Reading the interface between a nanobody and a pyridoxamine 5'-phosphate oxidase domain protein

The surface this nanobody covers is mostly loop, bordered by short stretches of helix and strand, with hydrophobic side chains lying among charged ones. It belongs to the pyridoxamine 5'-phosphate oxidase N-terminal domain-containing protein from the Telluria group. All structures and binding effects here are computed, and none is measured.

Target sequence: MENISLDKALWVADILHRGKELVLASIRPDGTPHASTMSYANDGLRTYCAISLDSQKAHDIRQHANVAYAINTPYSSWAEIRGVSVDAKASMLHKSDELRQVSDLLLKKYPEFSHVISDTRALPWPGMLFIVLEPLFVSLLDYSKSFGHTEYFSVDPSRLAEVAL

Starting nanobody: EVQLQASGGGLVQPGGSLRLSCAASGITLSNYILSWYRQAPGKQREVVATITKSGRTFYQDSVEGRFTISRDMAKNTVYLQMNSLKPEDTAVYFCNANKGYFNGPAYWGQGTQVTVSS

Co-folded model of the target and the binder:
Amino acid sequence: MENISLDKALWVADILHRGKELVLASIRPDGTPHASTMSYANDGLRTYCAISLDSQKAHDIRQHANVAYAINTPYSSWAEIRGVSVDAKASMLHKSDELRQVSDLLLKKYPEFSHVISDTRALPWPGMLFIVLEPLFVSLLDYSKSFGHTEYFSVDPSRLAEVAL
Amino acid sequence: EVQLQASGGGLVQPGGSLRLSCAASGITLSNYILSWYRQAPGKQREVVATITKSGRTFYQDSVEGRFTISRDMAKNTVYLQMNSLKPEDTAVYFCNANKGYFNGPAYWGQGTQVTVSS
């Protein structure tokens, strides 16, 4: 499997930046799948979410950190169809500098959170966990090349560093 | 009116112990995610420990193994047992009760000062 090139990584990061929600696939303790829609923000190819401490997905991730997610963008013609699917490892964030970064990223993308989170200056936001989805593999759907055209890449840690900012 | 009354802070020597209490009125604590946060001068308010509605606990790395969050449903009270205290633990400690969804009910206690110095 080919490692993602810088130009493809930047393109995927742009799709992530412009997307509004992702659909997360997680594994329940009994091995059955769970799908959920989540707001997210990205820094390069890493994605970050705020989830409830009591949520089913928080429980699933504690038991099985391998997850996947998909992002679809709106389009007006077939040739404009773009999509990203990511196989990822989910981790809960605990360090103060990381929690502040995620809070800032989420509030920048969704200023609306300042109206529905009781105290956005508390880290993490009360009742929430911040999680990171670290990419392992990326599928890039690009119908501009042909119907159903898909490219599949592994993600090297050095590439993650190059697109972060 | 909902109130969270935090107490149990004080001055203690390094290596000492304190037990913080947060008694609630106007809500039933079993219906909330309960946390202790702390804030040192010039720093942001940061989570120390959390207990979920189902009773699962989470701790900041720096306090794990030394601090224990617990609750007493009959007394409608959440506790933080703090052992092996260090000067770095000096802060105002706040309890928080949160329903755990956006725009849901959430409440803060007034805070209790913990000072660890020789």

Numbering runs sequentially along each chain and follows no antibody scheme. At the outset, the binder's framework lies along the target loop containing Ala122 to Pro126. CDR1 and CDR2 face target Leu53, Asp54 and Arg62, while CDR3 reaches target Phe113, Val116, Ile117 and Met128. Each mutant is made from, and compared with, the best design so far, which I call the parent sequence.

1. G100F puts a phenylalanine in place of a CDR3 glycine whose backbone hydrogen-bonds to target Ser52. For binding to the target, the mutation is predicted to be very harmful. The mutant cannot be placed reliably on the target, so there are no new contacts to read. A large ring plausibly has no room where the backbones approach so closely, and Gly100 stays.

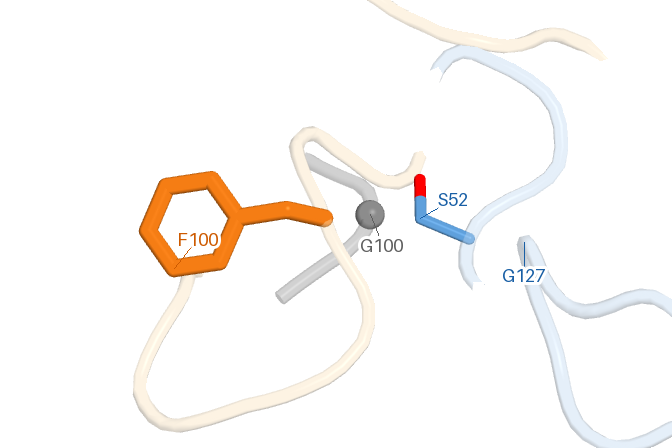
G100F beside target Ser52 and Gly127, with the old side chain gray, the new one orange and target residues blue. Only one of the repeated predictions is pictured each time, with dashes for its possible hydrogen bonds; the description keeps to bonds found in a majority of the models.

2. I33S shrinks a CDR1 isoleucine that rests against target Leu53, Asp54 and Gly127. Judged against the parent sequence, it confers improved predicted binding and is carried forward. Ser33 only grazes Leu53 and Asp54. Elsewhere, binder Phe58 gains target Met92 and Leu129, and binder Glu46 gains target Leu123, while the bond to target Ser52 and some packing on Pro126 disappear. Removing bulk may let the whole nanobody settle differently.

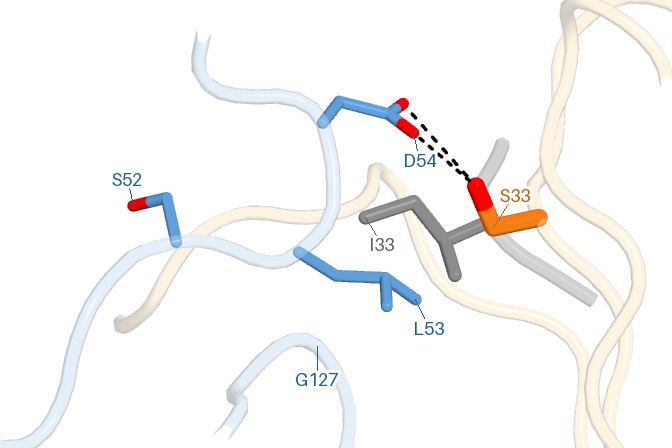
I33S with target Ser52, Leu53, Asp54 and Gly127.

3. F58H alters the CDR2 ring that now lies against target Leu53, Arg62, Met92 and Leu129. In this mutant, modelled binding is diminished. His58 touches Arg62 and hydrogen-bonds to it, but gives up the leucines and the methionine. The polar contact apparently cannot repay the lost hydrophobic packing, so Phe58 remains.

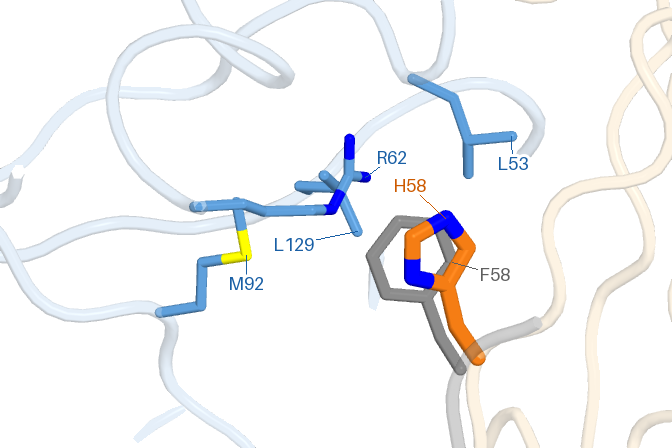
F58H with target Leu53, Arg62, Met92 and Leu129.

4. G100S adds a small side chain to the CDR3 glycine, which in this parent sequence bonds backbone to backbone with target Leu53 and Asp54. Per the model, it lowers affinity sharply and is dropped. Ser100 bonds through its backbone to target Ser52 instead and leans on Asp54, while the salt bridge from binder Lys53 to Asp54 breaks. Even a small side chain seems enough to disturb the backbone pairing.

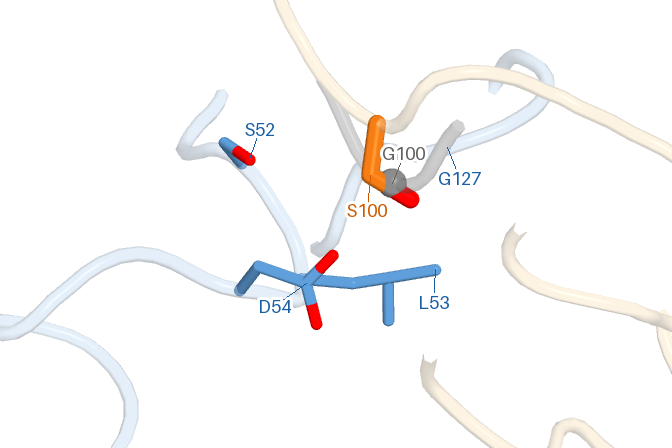
G100S with target Ser52, Leu53, Asp54 and Gly127.

5. S33T adds a methyl group to the CDR1 serine that lightly brushes target Leu53 and Asp54. Computed affinity turns out lower, and Ser33 is kept. Thr33 holds no stable contact, and despite some gains elsewhere, binder Lys53 loses its salt bridge and binder Phe58 loses target Met92. Threonine and isoleucine both branch at the beta carbon, which suggests that this shape fits poorly here.

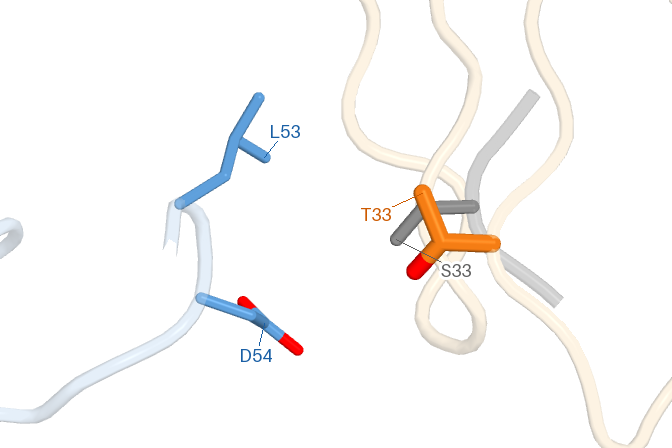
S33T with target Leu53 and Asp54.

6. R56F replaces a CDR2 arginine whose positive charge sits close to that of target Arg62. The prediction flags an affinity gain, and this mutant becomes the parent sequence. Phe56 lies against His59 and Arg62 on a target helix, although binder Asp61 loses touch with target His94. The likely benefit is that charge repulsion gives way to a flat ring that can pack against those side chains.

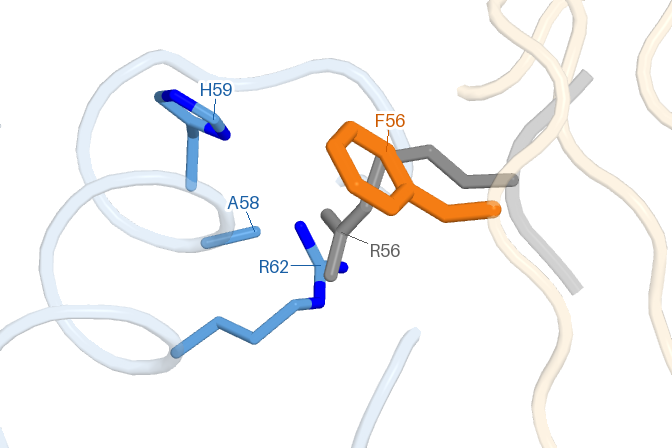
R56F with target Ala58, His59 and Arg62.

7. T52N changes a CDR2 threonine that only just reaches target Asp54. For predicted binding, the mutation is inconsequential, and it is not adopted. Asn52 hydrogen-bonds to the backbone of target Leu53, and other polar contacts appear, including a salt bridge from binder Glu46 to target Arg100. Polar groups must shed water to pair up, which may cancel what they gain.

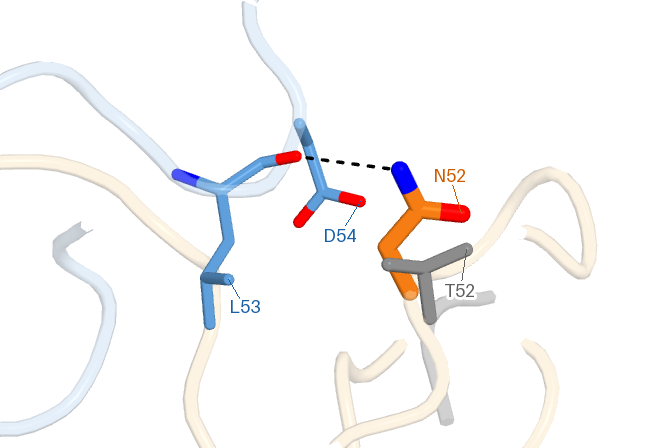
T52N with target Leu53 and Asp54.

8. G100Q places a long, flexible, polar side chain on the CDR3 glycine paired with the backbone of target Leu53 and Asp54. Against the parent sequence, it confers weaker modelled binding and is set aside. Gln100 behaves much as serine does: its backbone bonds to target Ser52, it rests on Asp54, and binder Lys53 loses its salt bridge. The trouble seems to come from having any side chain here.

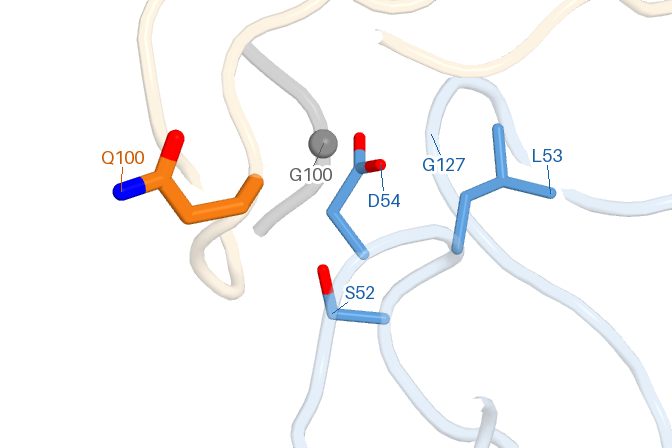
G100Q with target Ser52, Leu53, Asp54 and Gly127.

9. A106T enlarges a CDR3 alanine in glancing contact with target Ser118 and Pro126. Predicted binding is essentially preserved, and the parent sequence keeps alanine. Thr106 sits more fully against Pro126, with no changes in contacts elsewhere. This position probably lies at the rim, where a little extra packing is worth little.

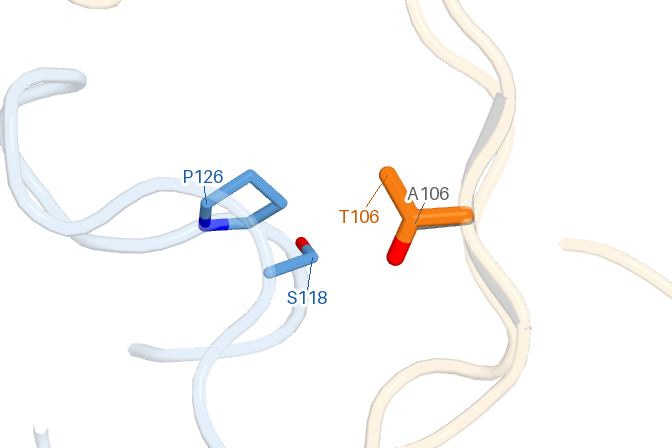
A106T with target Ser118 and Pro126.

10. N98H and G100S come together in CDR3, where Asn98 rests on target Gly127 and Gly100 pairs with the backbone of target Leu53 and Asp54. According to the model, the pair lowers affinity, so neither is kept. His98 hydrogen-bonds to the backbone of target Pro126 and Ser100 to Asp54, but the backbone pairing and the salt bridge from binder Lys53 are gone. G100S is unfavorable alone in an earlier parent sequence, making it the natural suspect, but the effect of N98H is not isolated.

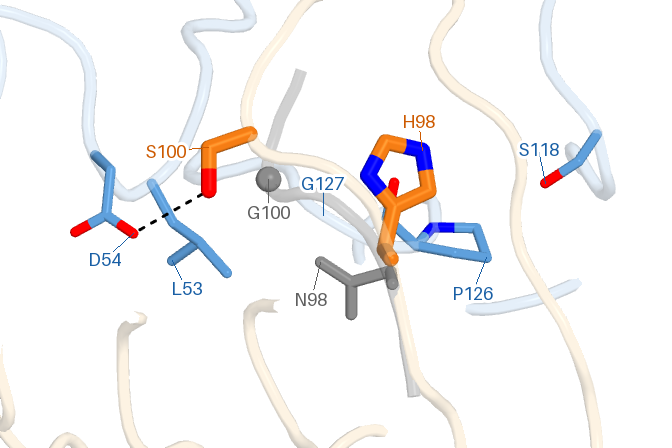
G100S and N98H with target Leu53, Asp54, Ser118, Pro126 and Gly127.

11. N96Y and Y101L change two lightly engaged CDR3 residues: Asn96 skims target Pro126, and Tyr101 skims target Ser52, Gly127 and Met128. Expected affinity comes out lower, and both are discarded. Tyr96 presses on Pro126, while Leu101 retains only a faint touch on Ser52. Binder Gly100 loses its bond to target Leu53, binder Phe102 loses target Phe113, and binder Lys53 loses its salt bridge. Either mutation could be shifting the loop.

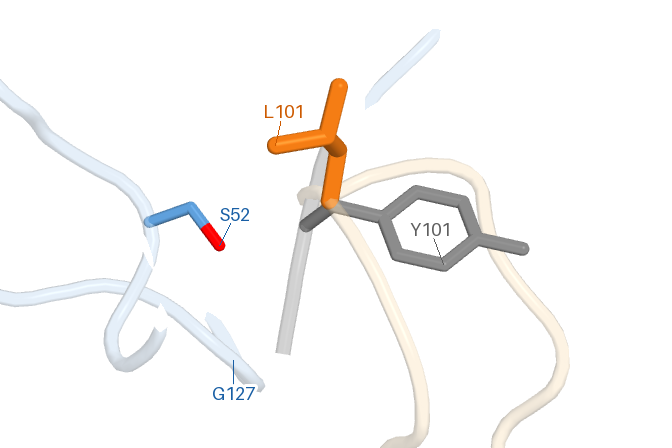
Y101L with target Ser52 and Gly127.

12. F58L and A106P replace the CDR2 ring touching target Leu53, Arg62 and Met92, and the CDR3 alanine near target Ser118 and Pro126. The calculation flags an affinity loss, leaving the parent sequence as it is. Leu58 contacts only target Leu129, while Pro106 packs against Ser118 and Pro126. The binder also loses its Gly100 backbone bonds and Lys53 salt bridge. The missing ring, a stiffened CDR3, or both could be responsible.

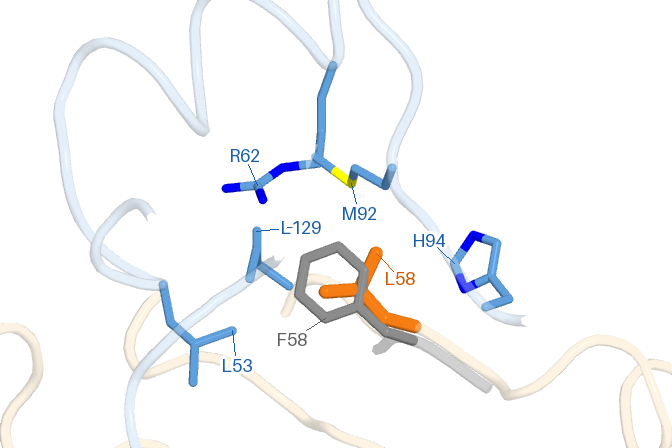
F58L with target Leu53, Arg62, Met92, His94 and Leu129.

13. F58Y and F102M change two phenylalanines, one in CDR2 against target Leu53, Arg62 and Met92, the other in CDR3 against target Phe113, Ile117 and Met128. For binding to the target, the pair is predicted to be beneficial, and both enter the parent sequence. Tyr58 keeps the old contacts, adds target Leu129 and hydrogen-bonds to Arg62. Met102 likewise keeps its neighbors and adds target Val116 and Trp125, perhaps because a flexible chain follows the patch more closely. Both look useful, but the credit cannot be divided.

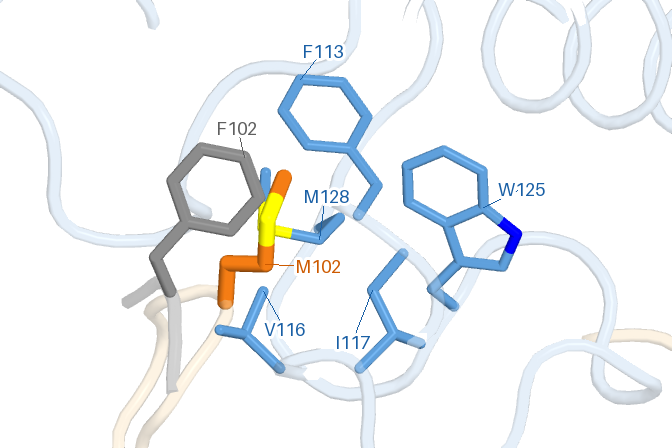
F102M with target Phe113, Val116, Ile117, Trp125 and Met128.

14. A106D puts a negative charge on the CDR3 position that grazes target Ser118 and Pro126. Compared with the parent sequence, it confers no real change in computed binding and is not retained. Asp106 hydrogen-bonds to Ser118 and rests on Pro126, while binder Met102 loses target Trp125. As with threonine, added contact here seems to count for little.

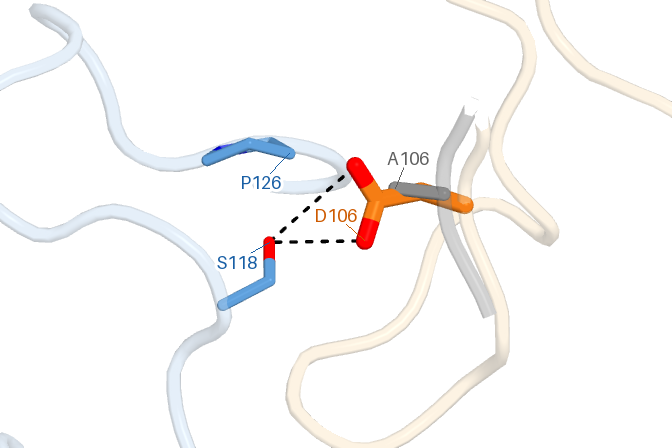
A106D with target Ser118 and Pro126.

15. F56W enlarges the CDR2 ring lying against target His59 and Arg62. The mutant's modelled binding is about the same, so Phe56 stays. Trp56 touches the same residues, and binder Thr57 gains a backbone hydrogen bond to Arg62 as binder Glu46 loses a salt bridge to target Arg100. Phenylalanine probably already supplies most of what a ring can offer here.

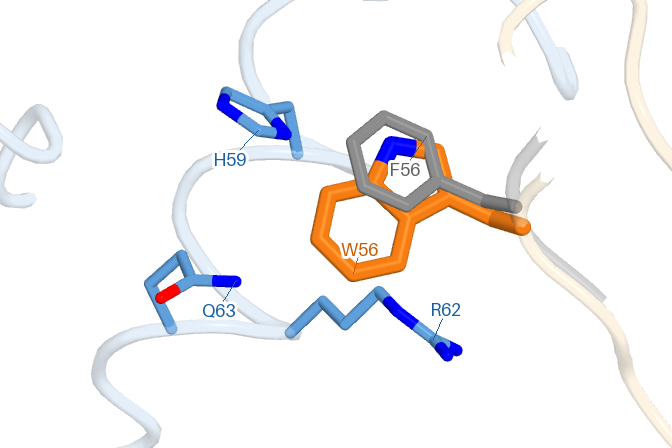
F56W with target His59, Arg62 and Gln63.

16. N98R swaps a compact CDR3 asparagine, nestled against target Pro126 and Gly127, for a long cationic residue. Per the model, it greatly lowers affinity, and Asn98 is retained. No dependable arrangement of the complex emerges, so contacts cannot explain the result. My guess is that arginine is hard to accommodate so near the target backbone.

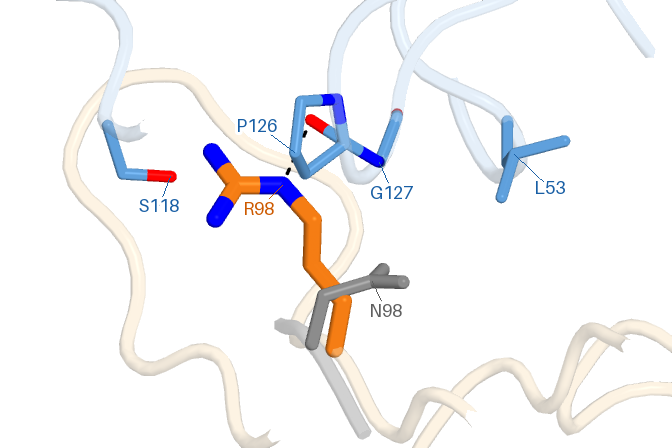
N98R with target Leu53, Ser118, Pro126 and Gly127.

17. Y58V removes the CDR2 ring that spans target Leu53, Arg62, Met92 and Leu129 and hydrogen-bonds to Arg62. Predicted affinity turns out lower, and Tyr58 stays. Val58 makes only faint contact with target His94 and Leu129. Valine is hydrophobic but appears too short to cover this patch.

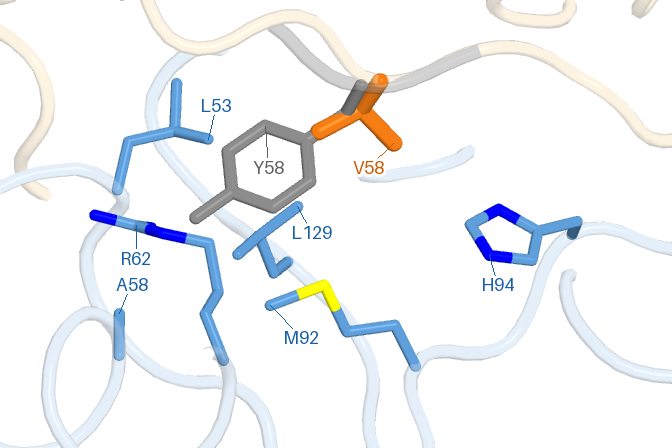
Y58V with target Leu53, Arg62, Met92, His94 and Leu129.

The best design overall carries I33S, R56F, F58Y and F102M. It is predicted to bind far better than the starting nanobody, and its interface is modelled with confidence.

Final sequence: EVQLQASGGGLVQPGGSLRLSCAASGITLSNYSLSWYRQAPGKQREVVATITKSGFTYYQDSVEGRFTISRDMAKNTVYLQMNSLKPEDTAVYFCNANKGYMNGPAYWGQGTQVTVSS

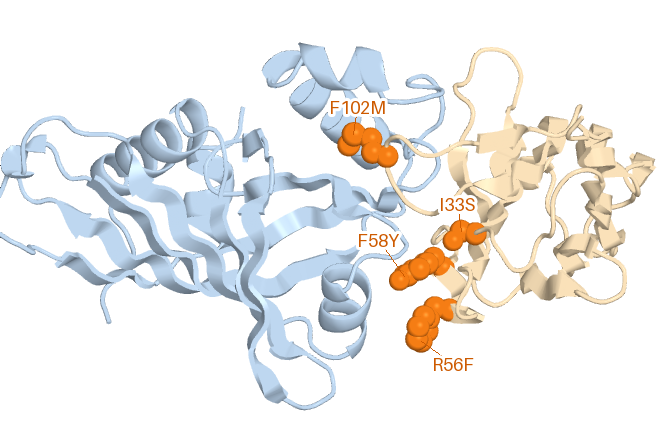
The final complex, with the target pale blue, the binder pale orange and the side chains that differ from the start as orange spheres.

So what does this target want? The predictions favor a close approach to its Leu53 and Asp54, with a small serine at binder position 33 and glycine at 100 for backbone pairing. The salt bridge from binder Lys53 to target Asp54 disappears in many weaker-predicted mutants, so it looks worth preserving, although it is never tested directly. Also untested are the framework contacts, where binder Arg45 and Val47 pair with the backbone of target Leu123, supported by binder Tyr37, Gln44, Glu46 and Trp108.

Around target Arg62, the predictions favor uncharged aromatics: phenylalanine or tryptophan at binder position 56, and tyrosine or phenylalanine at 58. Position 102 suits a hydrophobic side chain facing target Phe113, Ile117 and Met128, with Met102 plus Tyr58 the best combination seen. Position 98 does well with its compact asparagine, while 106 accepts alanine, threonine or aspartate about equally.

On the binder, the predictions argue against a side chain at 100, beta branching at 33, arginine at 56 or 98, and histidine or valine at 58. They also give little reward for extra hydrogen bonds alone, especially those that come at the cost of hydrophobic packing or the existing backbone pairing.